Engineer: The Cu(I)-responsive transcriptional regulator poses a mixed chemical problem: its site sets basic side chains close to an acid, with aromatic and nonpolar surface beside them. A binder has to answer both charges and still cover the greasy parts. Here are the chains, each numbered sequentially from its first residue.
Target sequence: MNIGQAAKRSGISAKMIRYYEDIGLLPAAKRSDAGYRVYTDADIKTLSFIQHARELGFSSEQMKELLGLWLNSSRQSSEVKQLAEKHIQFLQQKIADMQHMLVILQQSVEQCAGNEQSDCQILKQIEQGVVPEQH
Starting nanobody, the first parent sequence: QVQLQESGGGSVQAGGSLRLSCVASGSDSNIIATDWYRQAPGKQRELVAGIFISGRTEYGDFVKGRFTISRDNAKNTVYLQMDSLKPEDTAVYYCAAYVVDEYGNLYEYWGHGTQVTVSS

Predicted structure:
């Protein structure tokens, strides 16, 4: 299948598929006689695995390690478990950090009168540089 | 977030050369690719050239070896050297940068464009 079909089937943009080829997460696609990239069902399975790992928060470097284990039929389950446990600890720390930021913002909102006066704890928190999130 | 500034456009006679520059600024170093696109009035925007973080390059079919994309990482600048210019190359040329965040989301950033005019 061509790159447009692979993107549609995988839900991954053509630019991302070519990026994954560039960094070695996906093997370089073979070329047809007409010169366009050809993707296989195995490539779609690899793209799906990458997408699911990314949804779990794995980095590109961690995905290289995870893909290596996934494709290695001689892998030990302890190796996969250790990688996953390390990532769980990372995710737990991020959750704790976000919860801390949430508490700070909630306290600032409670201290802000929400009236026509100019004094507002929310703005003071932003001024001091303890801002949980910017959109 | 990334801000892009194109420069180097202008008017040139057919057969001449121009070098376009795209300077990237901002706090983000996760640019995975930078592309040059062009759009002539009434036509669709088309890829001219692209360069990936690895240094791999890609070119639109119409380029036929006339243009060369390159990157200077020290200056955060991507260049498009355009040689043997034709009147058909007259267009607004846009720089685009592609960024992947820590969650794998792809973001596109675009410059405002620089006009290239090739007279016969």

Analyst: Every structure and every binding change here is computed, by a model that scores predicted interfaces; nothing is measured. In the starting pose, binder D35 pairs with the target's K15, E58 with R18 and R37, and R56 with D22. F52 lies over K15, R18 and D22, while I32 touches Y19, and V100 and L106 cover M16.

Engineer: Take L106D first. L106, in CDR3, rests against the target's K15 and M16. What does an acid do there?

Analyst: It is about as good a predicted binder as the parent sequence, which stays in place. D106 keeps M16 and forms a salt bridge with the target's R54, but the backbone hydrogen bond from binder S54 to D22 disappears. The new charge pair may roughly offset what the leucine gave.

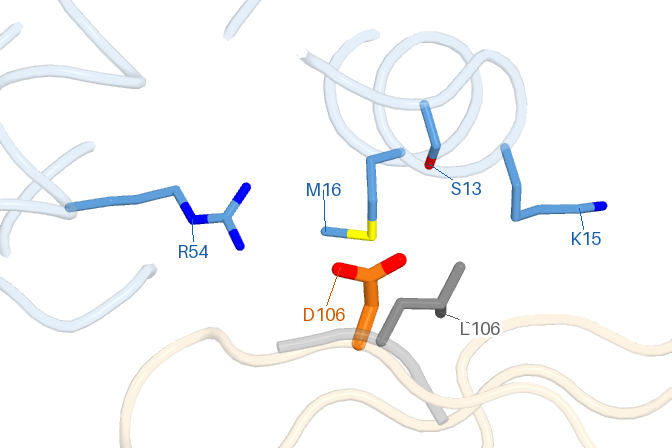
Close-up of L106D, with the old side chain gray, the new one orange and the target's S13, K15, M16 and R54 blue. Each close-up shows one of several predicted models, with close polar atoms joined by dashes; the text counts only contacts that most of the models share.

Engineer: Next is I32L, in CDR1. I32 sits against the target's Y19, and leucine is just as nonpolar.

Analyst: This one is a poorer predicted binder, so I32 stays. The model cannot place L32 reliably enough to list its contacts. Size and polarity hardly change, so a different side-chain shape is the likeliest reason, though the contacts don't show it.

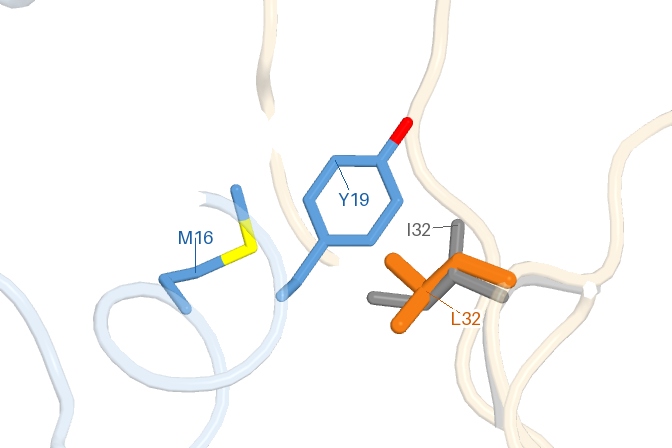
Close-up of I32L beside the target's M16 and Y19.

Engineer: D35N changes the CDR1 acid that forms a salt bridge with the target's K15. Is an amide enough?

Analyst: D35N is a far poorer predicted binder, and the parent sequence is unchanged. N35 has no dependable placement. Asparagine is close to aspartate in size but carries no charge, so the lost attraction to K15 probably matters.

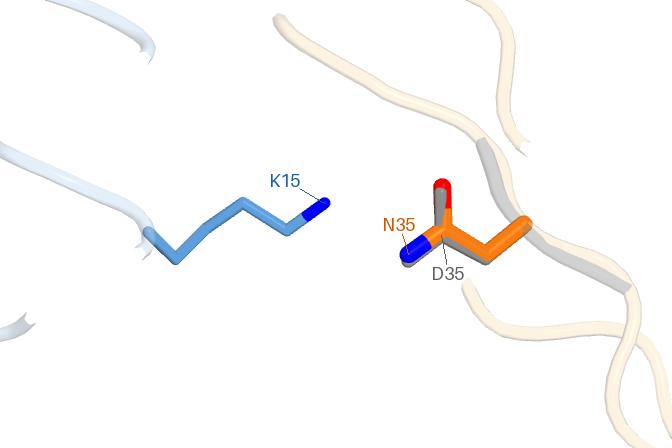
Close-up of D35N, with the variant laid onto the earlier design's pose, near the target's K15.

Engineer: In CDR2, R56 makes a salt bridge with the target's D22. What about R56S, which gives that up?

Analyst: R56S is a better predicted binder and becomes the parent sequence. S56 still reaches D22, now through a hydrogen bond. One plausible reason is that removing a positive charge eases repulsion with the basic residues around D22.

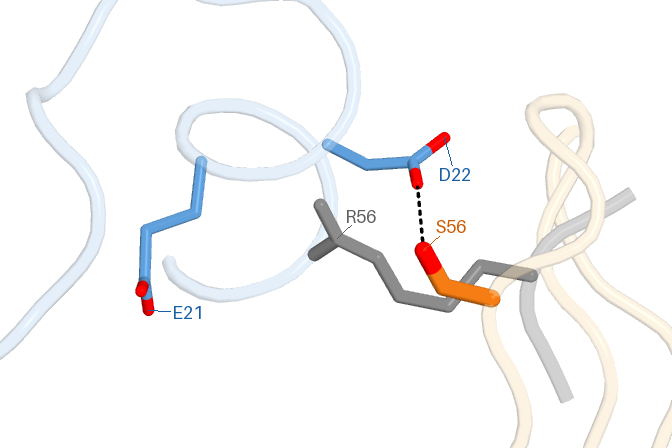
Close-up of R56S near the target's E21 and D22.

Engineer: Now G104L, in CDR3. G104 has no side chain and makes only marginal contact with the target's M16 and R54.

Analyst: The result is again a better predicted binder, and G104L joins R56S in the parent sequence. L104 covers the target's Y20, R54 and S60, and its backbone hydrogen-bonds to R54. Neighbouring Y103 gains a backbone hydrogen bond to R54 and contact with S59, while the S56 bond to D22 drops out. The likely gain is nonpolar surface where glycine offers almost none.

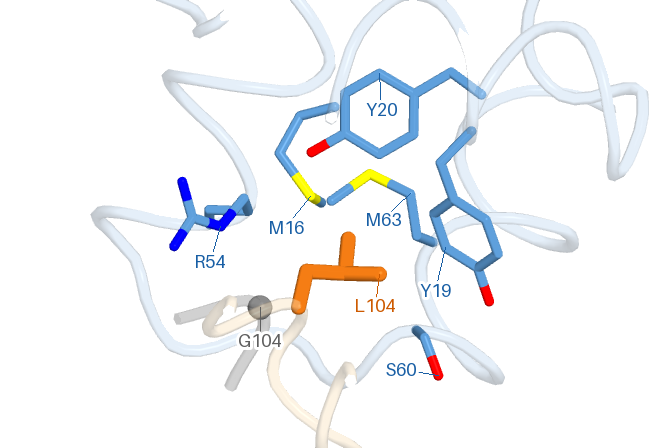
Close-up of G104L among the target's M16, Y19, Y20, R54, S60 and M63.

Engineer: The next step combines F52L+S54Y+Y98Q+E102P. F52 covers the target's K15, R18, Y19 and D22; S54 hydrogen-bonds to D22; Y98 lies on K15; and E102 bonds to S60 through its backbone.

Analyst: Together they make a far poorer predicted binder, and none is kept. None of the four new residues is placed with confidence. Two aromatic rings are lost and proline restricts the backbone at 102, either of which could hurt, but the step cannot divide the blame.

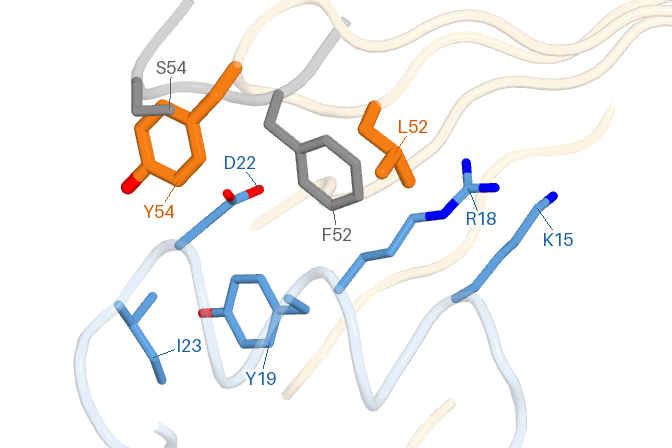
Close-up of F52L and S54Y near the target's K15, R18, Y19, D22 and I23.

Engineer: Another combination: I32Y+F52W+E58Q+Y103K. I32 touches the target's Y19, F52 spans K15, R18, Y19 and D22, and E58 forms a salt bridge with R18. Y103 leans on F58 and S59, with a backbone hydrogen bond to R54.

Analyst: That is a far poorer predicted binder, so the parent sequence holds. The model gives no trustworthy position for any of the replacements. E58Q removes a negative charge facing R18 and Y103K adds a positive one near R54, so charge is a reasonable suspect, though not an isolated one.

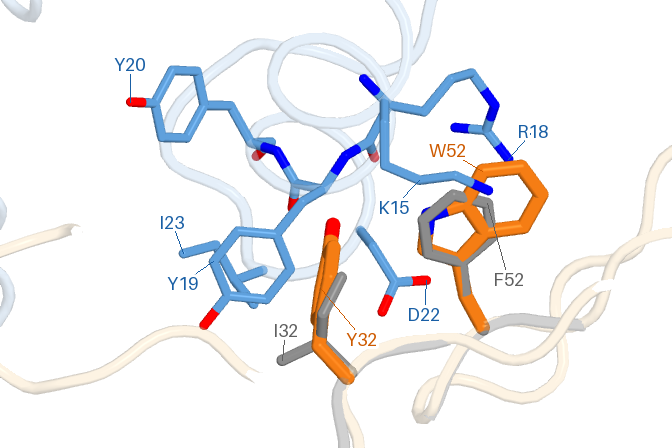
Close-up of F52W and I32Y, with the variant laid onto the earlier design's pose, near the target's K15, R18, Y19, Y20, D22 and I23.

Engineer: Does L106D behave differently now that L104 is present? L106 still covers the target's K15 and M16.

Analyst: Yes, here it is a poorer predicted binder, and L106 remains. D106 touches M16 but shows no salt bridge with R54 this time. Binder A33 picks up K15, while F52 lets go of Y19. Without the charge pair, the lost nonpolar contact probably goes uncompensated.

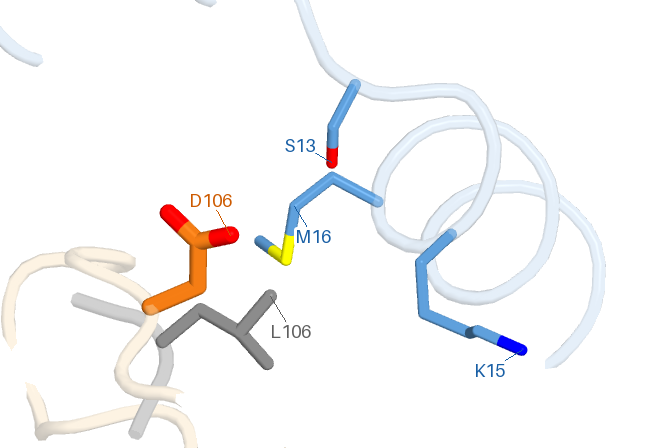
Close-up of L106D in the later parent sequence, near the target's S13, K15 and M16.

Engineer: Then S29I+A33N+E58D+V99T. E58 pairs with the target's R18, and A33 only grazes K15. S29 and V99 have no steady target contact.

Analyst: The combination is a better predicted binder, and all four substitutions enter the parent sequence. D58 pairs with both R18 and R37, and N33 grazes Y19. Residues 29 and 99 still have no steady contact. Elsewhere in the binder, D35 switches its salt bridge from K15 to R18, Y37 meets K15 and L47 meets R18, while I32 leaves Y19 and F52 leaves K15. The acid kept at 58 suits two arginines, but no single substitution can claim the gain.

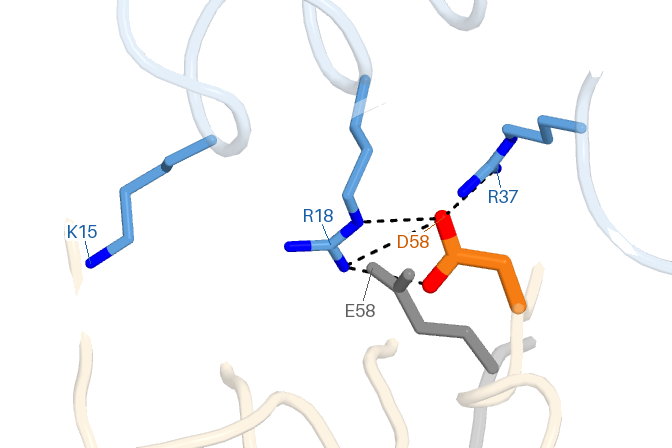
Close-up of E58D near the target's K15, R18 and R37.

Engineer: What follows from F52E+D58Y+Y98W+Y103F? F52 touches the target's R18 and D22, D58 pairs with R18 and R37, and Y98 covers K15 and Y19. Y103 lies along G57, F58 and S59, with its backbone bonded to R54.

Analyst: It is a poorer predicted binder, and the parent sequence stands. W98 keeps both of its contacts, and F103 keeps all but G57. Y58 touches R18 without a salt bridge, and E52 sits near D22, a like charge. D35 returns to K15, and the Y37 and L47 contacts vanish. Unfavourable charge at 52 and 58 is the likelier cause, though the four changes are not separated.

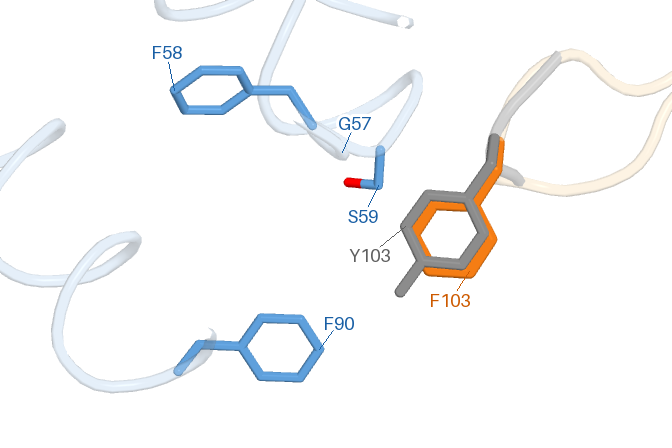
Close-up of Y103F near the target's G57, F58, S59 and F90.

Engineer: Consider F52N+V100P+L104N+N105F. F52 touches the target's R18 and D22, and V100 touches M16 and Y19. L104 covers Y20, L25, S60 and M63 and has a backbone hydrogen bond to R54, which N105 also hydrogen-bonds.

Analyst: This is a far poorer predicted binder, and nothing carries forward. None of the new side chains has a reliable placement. Polar asparagine replaces nonpolar surface at both 52 and 104, which probably costs something, but the shares are unknown.

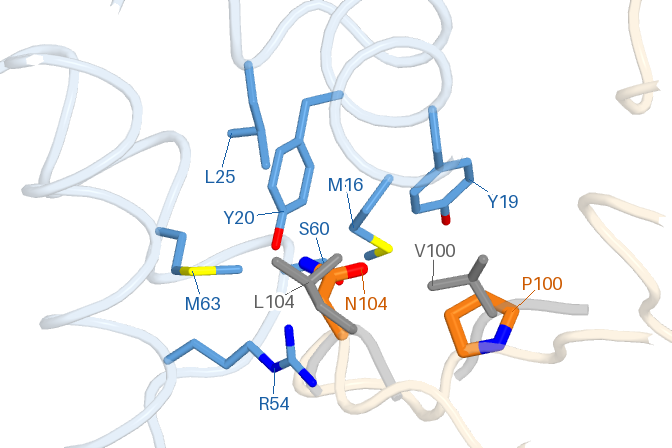
Close-up of L104N and V100P near the target's M16, Y19, Y20, L25, R54, S60 and M63.

Engineer: L106D once more, on the current parent sequence, where L106 again rests on the target's K15 and M16.

Analyst: Now it is a far poorer predicted binder, and L106 stays. D106 holds only M16. D35 moves back from R18 to K15, I32 regains Y19, and Y37 and L47 lose their contacts. Losing nonpolar surface with no new charge pair is again the plausible reason.

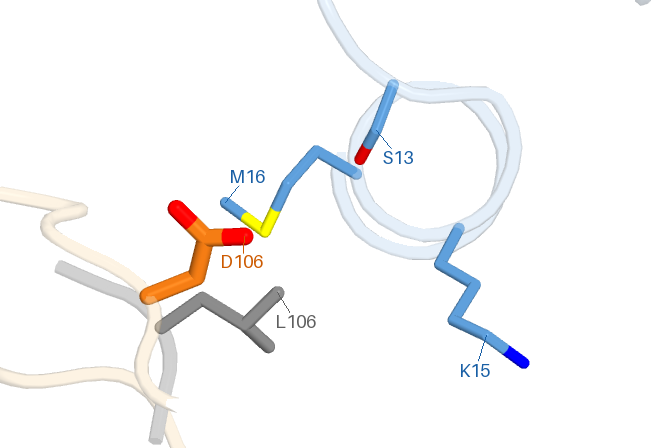
Close-up of L106D in the current parent sequence, near the target's S13, K15 and M16.

Engineer: D28T is in CDR1, and D28 has no steady contact with the target. Does it matter?

Analyst: In the predictions, yes: D28T is a poorer predicted binder, so D28 is retained. T28 doesn't touch the target either. Nearby, N33 gains contact and a hydrogen bond with K15, and I32 regains Y19, but D35 loses R18, Y37 loses K15 and L47 loses R18. The contacts record a shift without explaining how residue 28 causes it.

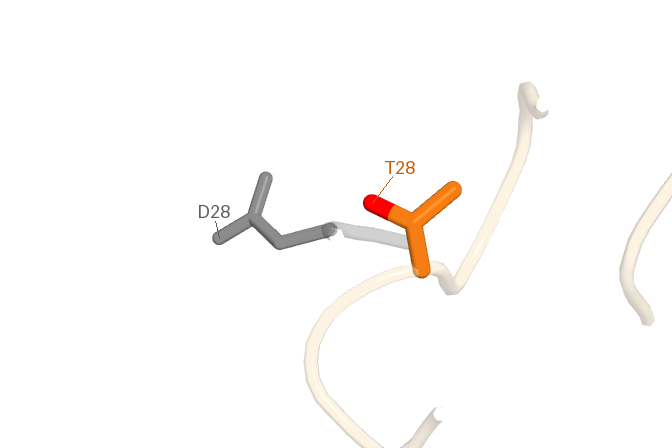
Close-up of D28T, with the old binder laid onto the new pose and no target residue near enough to draw.

Engineer: And Y107F, in CDR3? Y107 has no steady target contact.

Analyst: It ranks level with the parent sequence as a predicted binder, and Y107 is kept. F107 has no steady contact either. The substitution removes one hydroxyl away from the target, which fits so small an effect.

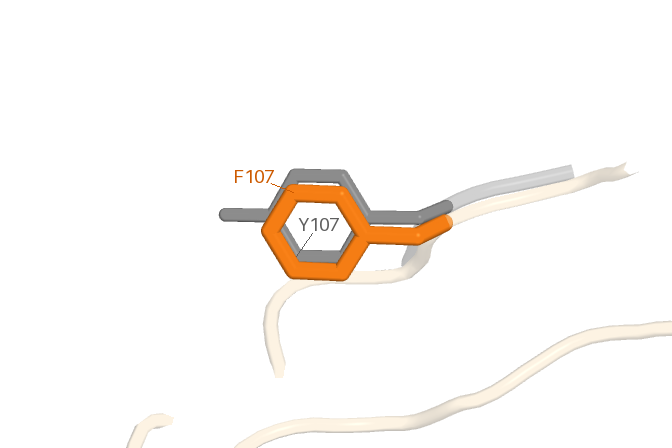
Close-up of Y107F, with no target residue near enough to draw.

Engineer: Next, N33W+D35K+Y103S+L104M. N33 grazes the target's Y19 and D35 pairs with R18. Y103 lies along G57, F58 and S59, L104 covers Y20, L25, S60 and M63, and both have backbone hydrogen bonds to R54.

Analyst: The four together are a far poorer predicted binder, and the parent sequence is unchanged. No replacement is confidently positioned. D35K puts a positive charge where an acid faces R18, a likely contributor, but the others change too.

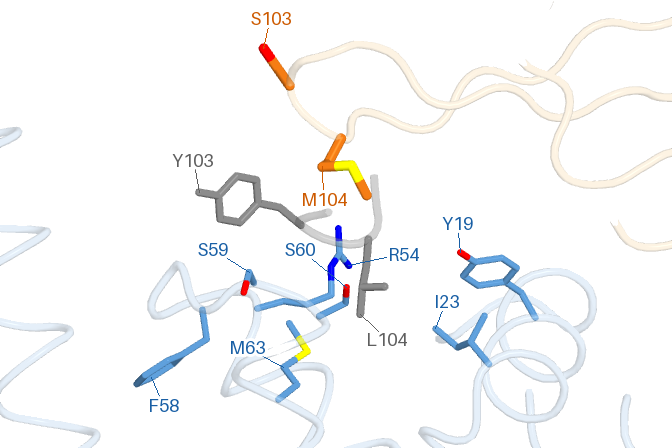
Close-up of L104M and Y103S, with the variant laid onto the earlier design's pose, near the target's Y19, I23, R54, F58, S59, S60 and M63.

Engineer: Y98K stands alone. Y98 covers the target's K15 and Y19.

Analyst: It is a far poorer predicted binder, so Y98 remains. K98 has no dependable pose. Lysine removes the aromatic ring and brings a positive charge towards K15, which probably repels it.

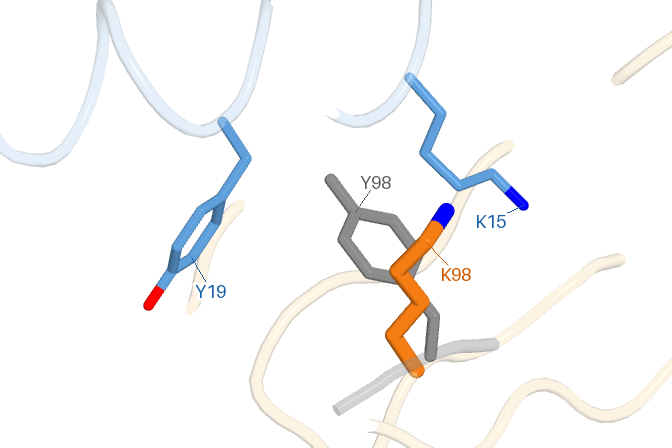
Close-up of Y98K, with the variant laid onto the earlier design's pose, near the target's K15 and Y19.

Engineer: Last, S56K+D58W+L104Q+N105Y. S56 hydrogen-bonds to the target's D22, D58 pairs with R18 and R37, L104 covers Y20, L25, S60 and M63, and N105 hydrogen-bonds to R54.

Analyst: This too is a far poorer predicted binder, and it is set aside. The model is unsure of all four new residues. The step adds a positive charge and removes a negative one beside a largely basic patch, a plausible but unisolated cause.

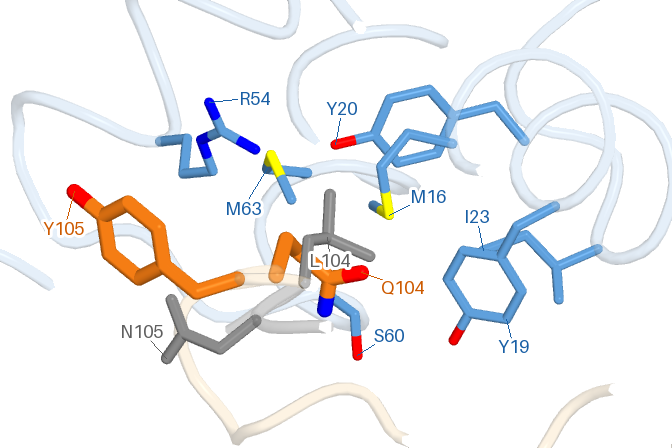
Close-up of L104Q and N105Y near the target's M16, Y19, Y20, I23, R54, S60 and M63.

Engineer: So which sequence finishes best?

Analyst: The parent sequence that carries R56S, G104L and S29I+A33N+E58D+V99T. It is a far better predicted binder than the starting design, with moderate confidence in its interface.
Final design: QVQLQESGGGSVQAGGSLRLSCVASGSDINIINTDWYRQAPGKQRELVAGIFISGSTDYGDFVKGRFTISRDNAKNTVYLQMDSLKPEDTAVYYCAAYTVDEYLNLYEYWGHGTQVTVSS

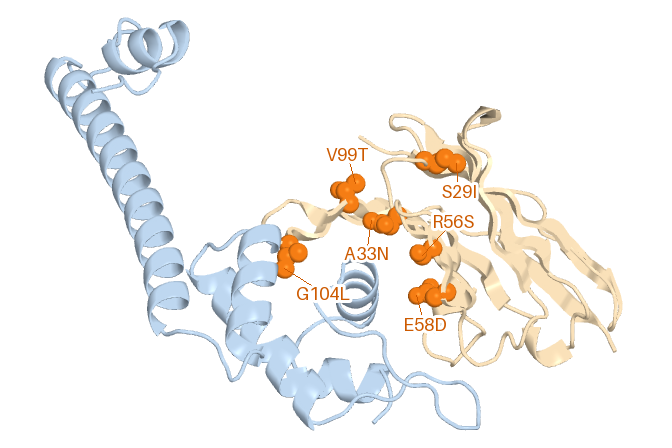
The whole final complex, with the target pale blue, the binder pale orange and the side chains that differ from the start shown as orange spheres.

Engineer: What does this target want from a binder?

Analyst: The predictions favor acids facing its basic residues. D35 is the clearest case, since losing its charge alone costs a great deal. D58 pairs with R18 and R37, and E108 with K15. At 56, a small polar residue beside D22 is favored over arginine.

They also favor nonpolar and aromatic cover. Y98 should stay aromatic and must not become lysine. L106 looks better than aspartate once L104 is in place, and leucine at 104 improves on glycine. F52 is worth keeping, though its replacements are tested only in combinations. Isoleucine at 32 beats leucine, for reasons the contacts leave open.

Residues 102 to 104 also hold S60 and R54 through their backbones, so proline at 102 is a risk, if an unisolated one. Avoid adding positive charge near K15 and R18, or negative charge near D22. Keep D28 even without a contact to explain it; 107 accepts tyrosine or phenylalanine.